Researcher: The target is a ribosomal protein from flowering plants (Mesangiospermae).

Target sequence: MASPLHSIVIQKLLSTNAQLGRRVVGQHLKVFTYGSRNGTAIMDSDKTLICLRNASQFIASLAQQKGRFMFVNTNPLFDEIIEHMTKKIGCYSPSMNSLWRTGGFLTNSFSPKKFRSRNKKLCFGPTQPPDCLVIFDSDRKSSVILEAHRLRIPIVSLVDSAMPLDYFSKITYPVPANDSLQFVYLFCNLITKTFLLHHHNNHNHNNTRGEDKTHNKDQMLLASA

Starting minibinder: MRRRFFSRSDRYEEERAEFLAQMEAYREAMAELLGMDPDSPETRAERESDLALWERAFDRFFD

Co-folded model of the target and the binder:
């Protein structure tokens, strides 16, 4: 088993790019810091790796159950990476749809009339809530984290050292990181590969006894490639 | 006394080369994590697709 060796490789890469936090470290995030250098927090790569494993295991379980992911991102530099990932696994990327920035997007998923754009056009939320949110950039303006928490939708989120406690406490699988393109690529690649490995597993419970009432048939077409 | 003249073009090439090298290191580490052969034709084809993605992402970041 190669777990200890590849953990060391990942840890080395994280320590070159992901260890630099912010000057402000919330007390609730001190558990993820190793120390400071020149006034800048140094993130603990061992804890980041543990958090990546926990998130990956959760994503694997959802992939086996044909779960739906909703990807949330406010940083336009990450949009193409996220789009590339969703193309490979056939999950939705709502980056082209900014309605999640409006309050009530998730909590009114069965009531599209509650969402109105500024141009007064009828706007639709998702027909059903996602099974998981994956957040790449913490949004300072939207209520999507609060809505997901109320609906008991698990949140996998990148967190920096300055994230407010109110948001951090609602994240199910926090991943301490900086917001570099390099780390976002690693994270997207990990999600994509984990999904593909477990979504194609013929031994996962592809149960034919009526539990298959979801709209999973066409959604899996890209994931089988 | 030799004087290096740094232009925006020179800084671009240096930063781009460093970024692409870091992205390749992440790709190789991920291949090891998942038990994938980094030299397979499938893995090399993925690298070429990822390279184009990385170049576009860097250009947006550099601007």
């Amino acid at each position: 088993m190669a777990s200890p060796l590849h953990s060391i490789v990942i840890q080395k890469l994280l320590s070159t790019n992901a260890q630099l936090g912010r000057r402000v470290v919330g007390q609730h995030l001190k558990v993820f810091t190793y120390g400071s250098r020149n006034g800048t927090a140094i993130m603990d790569s061992d804890k980041t790796l543990i958090c990546l494993r926990n998130a990956s295991q959760f994503i694997a379980s959802l992939a086996q159950q044909k779960g739906r992911f909703m990807f949330v991102n406010t940083n336009p530099l990450f949009d193409e990476i996220i789009e590339h990932m969703t193309k490979k696994i056939g999950c939705y990327s709502p980056s082209m749809n900014s309605l999640w920035r409006t309050g009530g997007f998730l909590t009114n998923s069965f009531s599209p009339k509650k969402f109105r754009s500024r141009n007064k056009k009828l706007c639709f939320g998702p027909t059903q809530p996602p099974d998981c949110l994956v957040i790449f950039d913490s949004d300072r303006k939207s209520s999507v984290i609060l809505e997901a928490h109320r609906l008991r939708i698990p949140i996998v989120s990148l967190v920096d050292s300055a994230m407010p406690l109110d948001y951090f406490s609602k994240i199910t699988y926090p991943v301490p990181a900086n917001d570099s393109l390099q780390f976002v690529y690693l994270f997207c690649n990990l999600i994509t590969k984990t999904f593909l490995l477990h979504h194609h597993n013929n031994h996962n419970h592809n149960n034919t006894r009526g539990e298959d009432k979801t709209h999973n048939k066409d959604q899996m077409l890209l994931a089988s490639a | 006394m030799r004087r290096r003249f740094f232009s925006r073009s020179d800084r671009y090439e240096e930063e781009r080369a460093e970024f692409l090298a870091q992205m390749e290191a992440y790709r190789e580490a991920m291949a090891e994590l998942l038990g994938m052969d980094p030299d397979s034709p499938e893995t090399r084809a993925e690298r070429e697709s990822d390279l184009a993605l990385w170049e576009r992402a860097f250009d947006r970041f550099f601007d």

Modeller: Every structure and every effect on binding discussed here is computed, not measured in an experiment.

Researcher: The first candidate is Ala25Ile/Tyr26Lys/Glu46Arg/Leu53Asn. What do those binder residues touch?

Modeller: Ala25 and Tyr26 lie against target Leu13, with Tyr26 also hydrogen-bonding to target Asn17. Glu46 pairs with target Lys88 and Lys193, and Leu53 covers target Ile81. The set is predicted to be harmful, and no reliable pose emerges. Arginine facing lysines may be repelled.

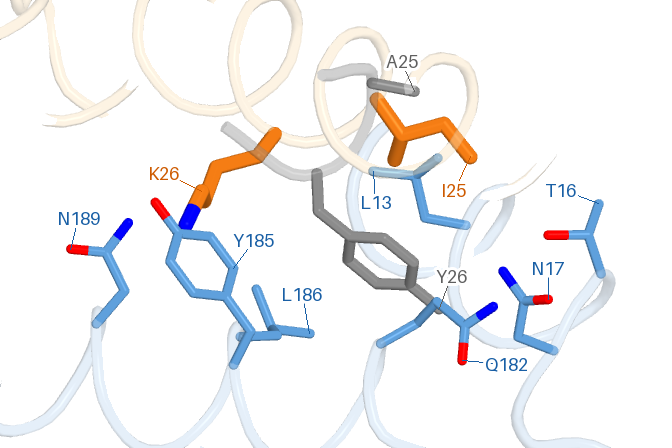
Tyr26Lys/Ala25Ile on the parent's pose near target Leu13 and Asn17, with old side chains gray, new ones orange and target residues blue. These views use one predicted model apiece and draw its polar contacts as dashes; the discussion ignores those that don't recur across predictions.

Researcher: What about Met30His/Leu33His/Ser49Ala/Trp54Phe?

Modeller: Met30 meets target Leu186 and Leu190, Leu33 target His6 and Ile10, and Trp54 target Tyr185, while Ser49 grazes target His84. Predicted affinity is lower. The new contacts are uncertain, but polar histidines probably suit this greasy surface poorly.

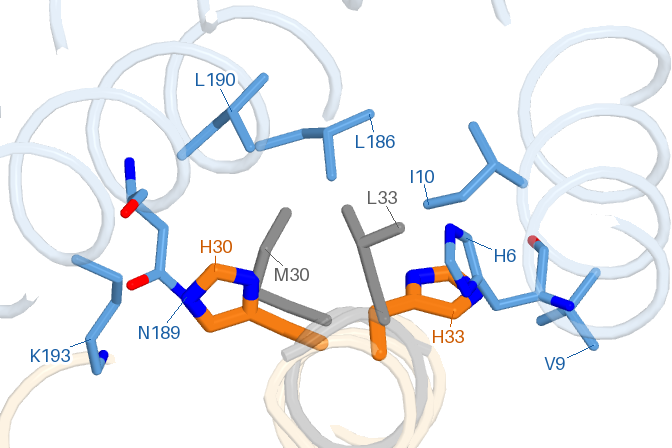
Leu33His/Met30His on the parent's pose, beside target Ile10, Leu186 and Leu190.

Researcher: And Arg27Gln/Leu33Ile/Asp50Glu?

Modeller: Arg27 brushes target Tyr185, Leu33 touches target Ile10, and Asp50 bonds to target Lys88 and Tyr185. These mutations are predicted to be harmful. The binder has no dependable placement, though glutamate's extra length could misalign aspartate's bonds.

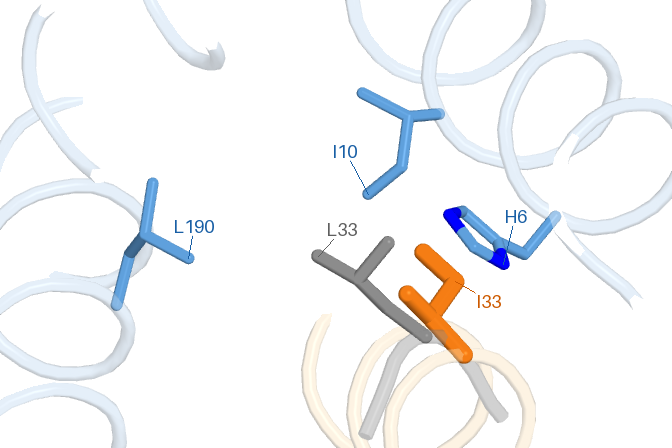
Leu33Ile on the parent's pose, with target His6, Ile10 and Leu190.

Researcher: How does Glu32Arg/Glu46Tyr/Ser49Asn fare?

Modeller: Glu32 skims target His6 and Val9, Ser49 skims target His84, and Glu46 forms salt bridges with target Lys88 and Lys193. Affinity is predicted to be lower, with the pose unresolved. Losing those bridges is a plausible cause.

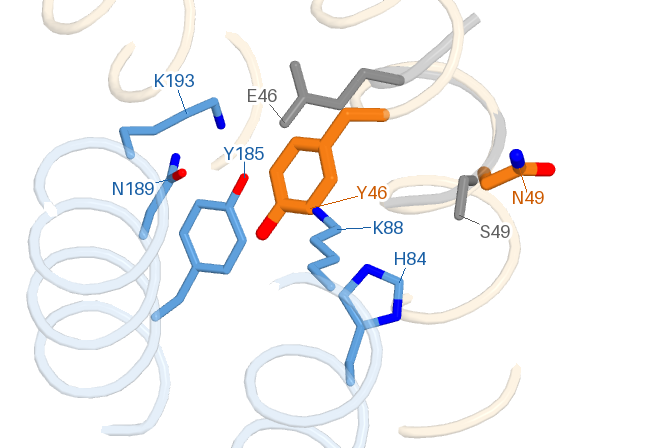
Glu46Tyr/Ser49Asn on the parent's pose, near target His84, Lys88 and Lys193.

Researcher: Next is Glu14Arg/Gln22Arg/Tyr26Ala/Leu34Asn.

Modeller: Glu14 has no steady partner. Gln22 hydrogen-bonds to target Gln182, Tyr26 spans target Leu13 and Leu186, and Leu34 leans on target Lys193. The combination is predicted to be harmful. Its geometry is unclear, but removing the ring and the leucine likely sacrifices packing.

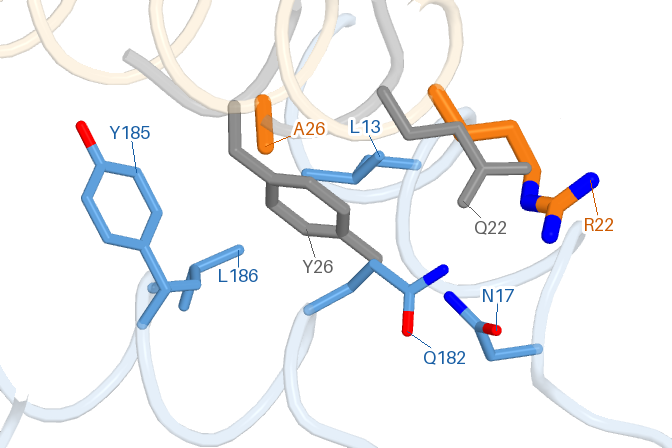
Tyr26Ala/Gln22Arg with target Leu13, Asn17 and Gln182.

Researcher: What of Met23Glu/Leu33Phe/Trp54Tyr/Phe61Met?

Modeller: Met23 and Trp54 contact target Tyr185, Leu33 target Ile10, and Phe61 target Leu181. Predicted affinity is lower, and no trustworthy pose shows why. Burying a charge at binder position 23 is one possibility.

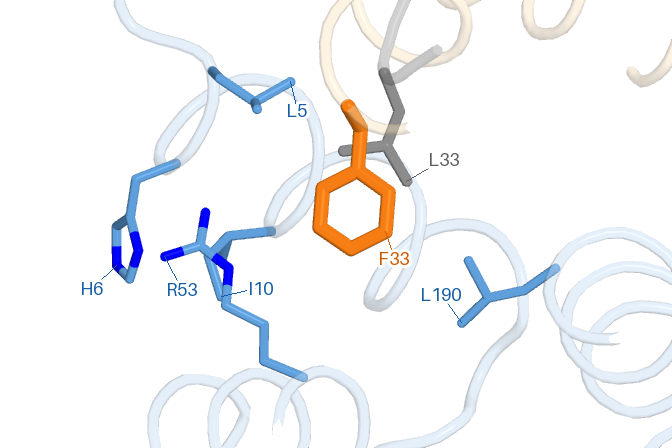
Leu33Phe among target His6, Ile10, Arg53 and Leu190.

Researcher: And Leu33Phe/Leu34Val/Arg60Phe?

Modeller: Leu33 touches target His6 and Ile10, Leu34 rests on target Lys193, and Arg60 pairs with target Glu80. This is predicted to be helpful and becomes the parent. Phe33 reaches target Ile10, Leu49, Leu52, Arg53 and Leu190, and its backbone hydrogen-bonds to that arginine. Val34 keeps target Lys193, Phe60 finds target Leu77, and binder Glu46 gains a hydrogen bond to target Asn189. Added hydrophobic burial may outweigh the lost salt bridge, though no single mutation can take the credit.

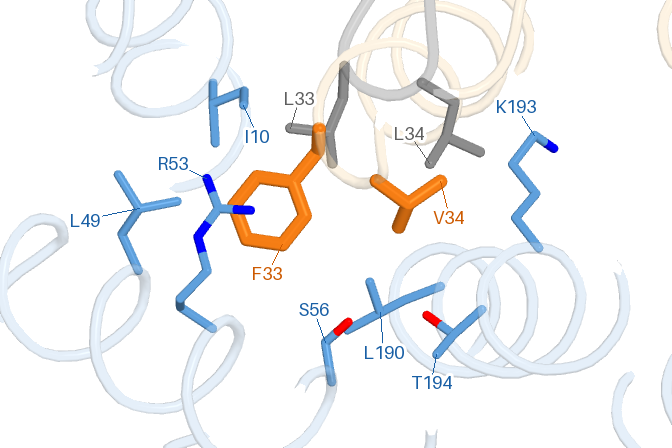
Leu33Phe/Leu34Val with target Leu49, Arg53, Leu190 and Lys193.

Researcher: From that parent, what does Phe19His/Ala25Glu/Ala29Tyr/Arg56Glu do?

Modeller: Phe19 lies on target Gln182, the alanines graze target Leu13 and Ile10, and Arg56 pairs with target Glu80. Predicted affinity is much lower. No pose is convincing, but the charge reversal probably turns attraction into repulsion.

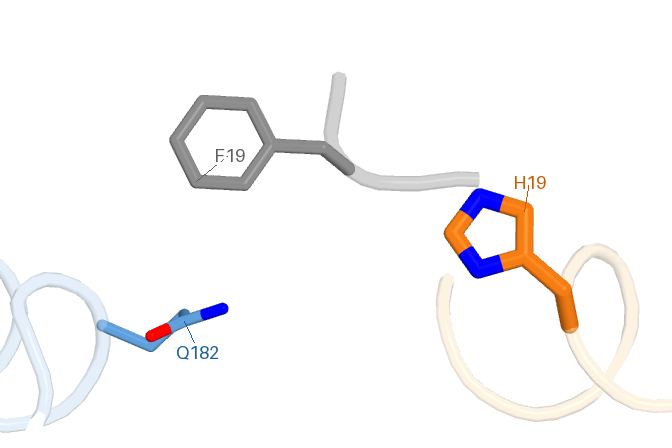
Phe19His on the parent's pose, beside target Gln182.

Researcher: What about Arg8Tyr/Val34Asn/Met36Glu?

Modeller: Arg8 makes no lasting contact, while Val34 and the loop residue Met36 press against target Lys193. The set is predicted to be very harmful, leaving placement uncertain. That lysine's hydrocarbon stem may prefer nonpolar neighbours.

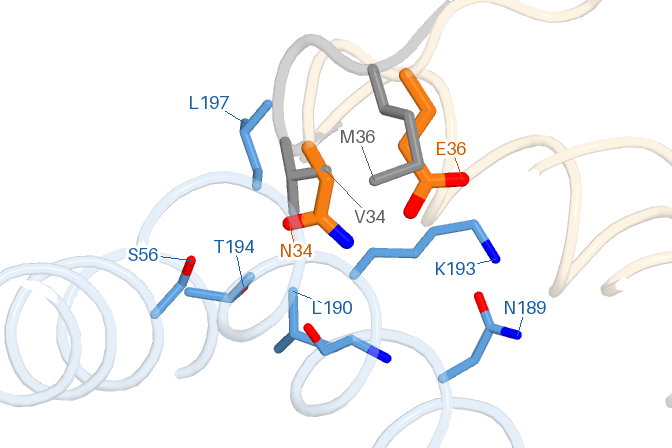
Val34Asn/Met36Glu on the parent's pose, near target Lys193 and Leu197.

Researcher: And Tyr26Val/Glu28Leu/Val34Asn?

Modeller: Tyr26 hydrogen-bonds to the target's Asn17 and Leu13 backbone, Glu28 has no steady partner, and Val34 touches target Lys193. Affinity is predicted to be far lower. The new contacts are unknown, but valine lacks tyrosine's reach and hydroxyl, which may matter.

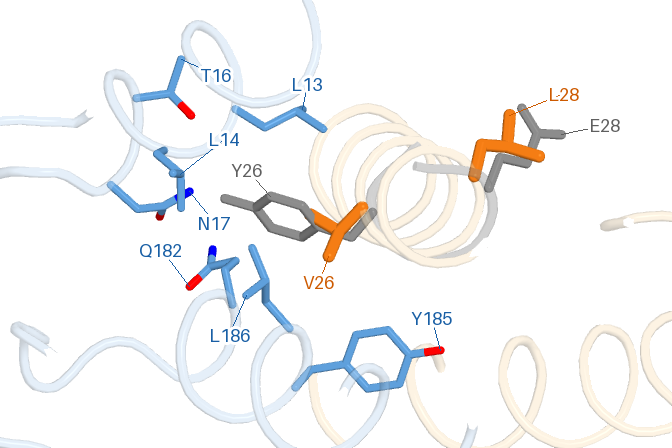
Tyr26Val/Glu28Leu on the parent's pose, with target Leu13, Asn17 and Leu186.

Researcher: How about Phe19Leu/Ala25Ser/Ala31Val/Phe61Tyr?

Modeller: Phe19 meets target Gln182, Ala25 brushes target Leu13, Ala31 meets target Lys193, and Phe61 covers target Leu77 and Leu181. These modest changes are predicted to be strongly harmful. With no reliable pose, the contacts do not explain it.

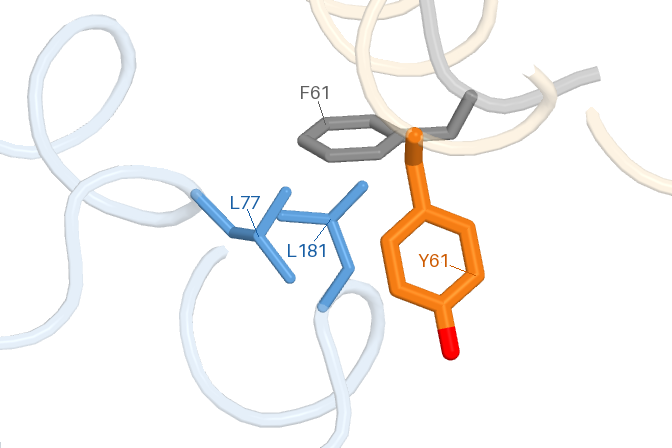
Phe61Tyr beside target Leu77 and Leu181.

Researcher: Next is Met30Leu/Phe33Leu/Glu42Asn/Trp54Ile.

Modeller: Met30 and Phe33 share the patch around target Leu190, Glu42 skims target His200, and Trp54 lies against target Tyr185. Predicted affinity is much lower, with no settled arrangement. The packing residues stay hydrophobic, so shape may count too.

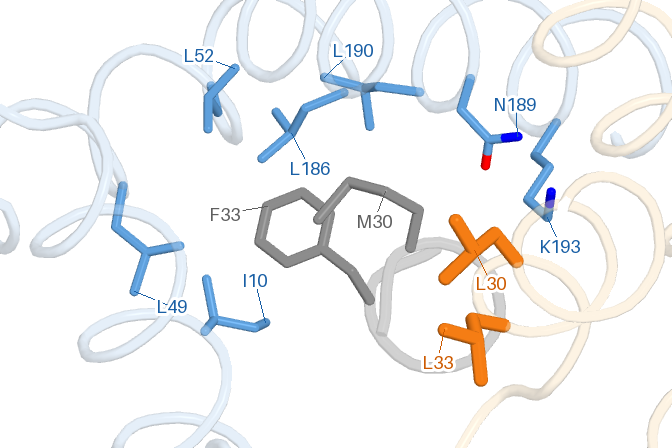
Phe33Leu/Met30Leu on the parent's pose, among target Leu49, Leu186 and Leu190.

Researcher: And Ala31Gly/Phe33Val/Glu42Asp?

Modeller: Ala31 touches target Lys193, Phe33 reaches target Leu49 and Leu52, and Glu42 grazes target His200. This is predicted to be very harmful. The pose is doubtful, but glycine could loosen the first helix, and valine may be too short.

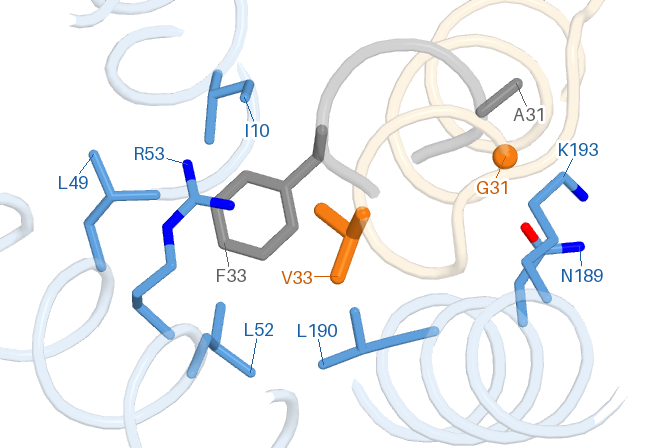
Phe33Val/Ala31Gly on the parent's pose, near target Leu49, Leu52 and Lys193.

Researcher: What of Gly35Phe/Ser49Glu/Asp50Glu/Phe60Met?

Modeller: Gly35 brushes target Leu197, and Ser49 target His84 and Lys88. Asp50 bonds to target His84, Lys88 and Tyr185, and Phe60 meets target Leu77. Affinity is predicted to be far lower, without a credible pose. Disturbing aspartate's network or losing the loop's flexible glycine could contribute.

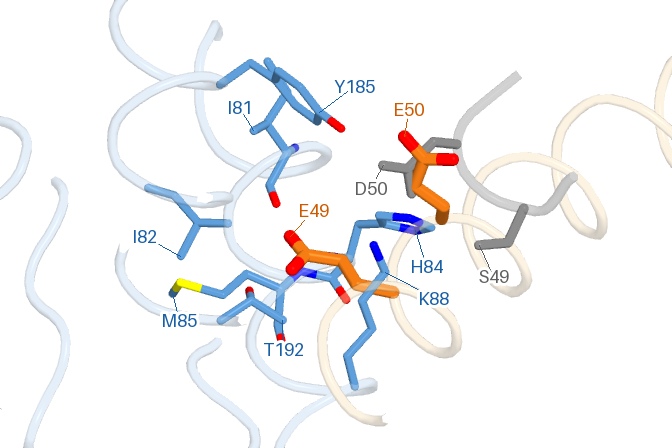
Asp50Glu/Ser49Glu on the parent's pose, with target His84, Lys88 and Tyr185.

Researcher: How does Gln22Arg/Phe33Leu/Ala57Ile/Phe61Met fare?

Modeller: Gln22 grazes target Gln182, and Phe33 occupies the patch around target Leu49. Ala57 scarcely reaches target Leu181, while Phe61 covers it and target Leu77. Predicted affinity is much higher, making this the parent. Ile57 now packs against target Ile81 and Leu181, and Met61 against target Leu181 and Gln182. Leu33 retains target Leu49, Arg53 and Leu190, and Arg22 stays peripheral. Binder Ser49 and Trp54 gain hydrogen bonds to target Lys88 and Tyr185 respectively, while binder Met30 loses target Asn189. Filling space at position 57 may help, but no candidate isolates it, and the other three mutations also occur in sets predicted to be harmful.

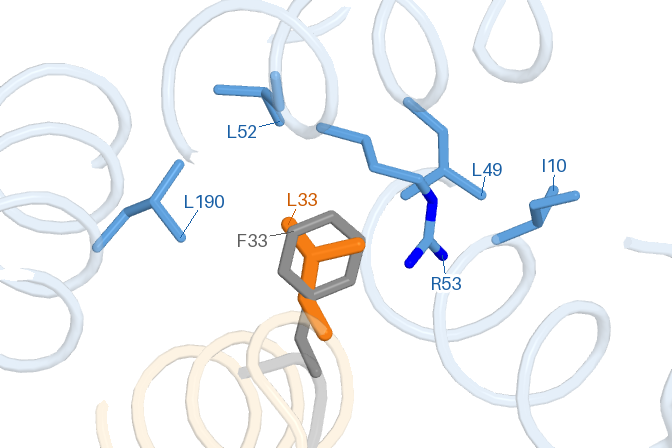
Phe33Leu among target Leu49, Arg53 and Leu190.

Researcher: From there, what about Arg27Gln/Met30Arg/Val34Pro?

Modeller: Arg27 skims target Tyr185, Met30 covers target Leu186 and Leu190, and Val34 meets target Lys193 and Leu197. The set is predicted to be severely harmful. Placement is unresolved, but charge among leucines and proline in a helix are both likely costs.

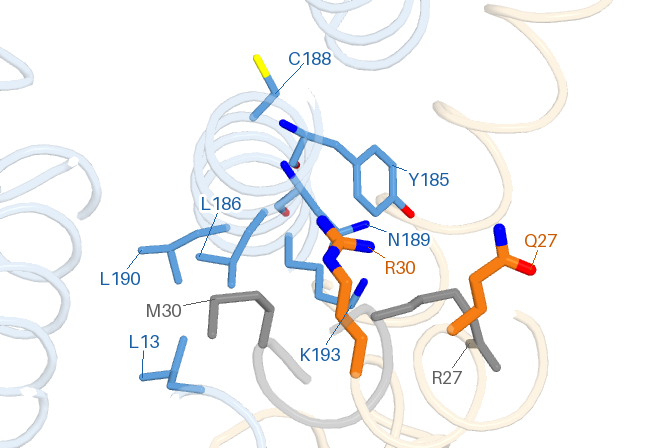
Met30Arg/Arg27Gln on the parent's pose, near target Tyr185, Leu186 and Leu190.

Researcher: And Met30Lys/Ala31Thr/Ser49Asp/Ile57Met?

Modeller: Met30 sits on target Leu186 and Leu190, Ala31 on target Lys193, and Ile57 on target Ile81 and Leu181. Ser49 hydrogen-bonds to target Lys88. Predicted affinity is far lower, with no dependable pose. A buried charge at position 30 is again a suspect.

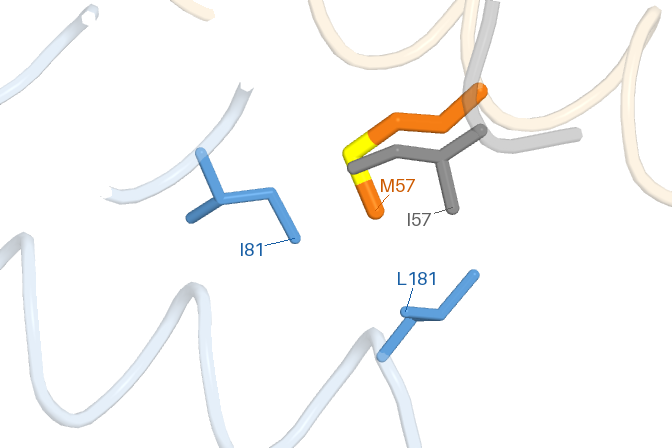
Ile57Met on the parent's pose, beside target Ile81 and Leu181.

Researcher: What does Phe19Met/Leu33Arg/Leu53His/Arg56Phe do?

Modeller: Phe19 touches target Gln182, Leu33 target Leu49 and Leu190, and Leu53 target Ile81 and Tyr185. Arg56 pairs with target Glu80. This is predicted to be very harmful. The new contacts are unclear, but two packed leucines turn polar and a salt bridge goes, which may explain it.

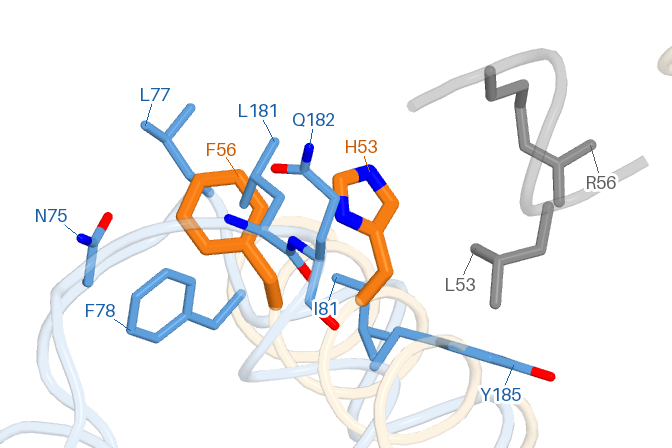
Leu53His/Arg56Phe on the parent's pose, with target Leu77, Ile81 and Tyr185.

Researcher: Which design is best overall?

Modeller: The current parent, whose predicted affinity is much higher than the start's and whose interface is confidently modelled. It carries Gln22Arg/Leu34Val/Ala57Ile/Arg60Phe/Phe61Met, with position 33 back to leucine.

Final sequence: MRRRFFSRSDRYEEERAEFLARMEAYREAMAELVGMDPDSPETRAERESDLALWERIFDFMFD

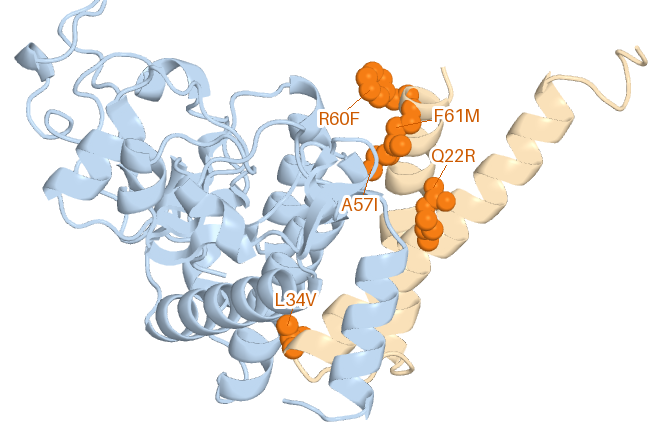
The final complex, with the target pale blue, the binder pale orange and side chains that differ from the start as orange spheres.

Researcher: So what does this target want from a binder?

Modeller: The predictions favor covering two hydrophobic patches. Binder Met30, Leu33, Val34 and Met36 cover target Leu49, Leu186, Leu190, Leu197 and the neighbouring Lys193, with leucine or phenylalanine workable at position 33. On the second helix, binder Leu53, Ile57, Phe60 and Met61 cover target Leu77, Ile81 and Leu181. They also favor keeping the binder's aromatic Phe19, Tyr26 and Trp54 around target Gln182 and Tyr185.

Complementary polar groups complete the modelled interface: binder Glu46 with target Asn189 and Lys193, binder Ser49 and Asp50 with target Lys88, and binder Arg56 with target Glu80.

The predictions argue against polar or charged residues at binder positions 30, 33, 34 and 53, removing the ring at 26, lengthening Asp50, or reversing the paired charges. Because the mutations always come in groups, each of these preferences remains an inference.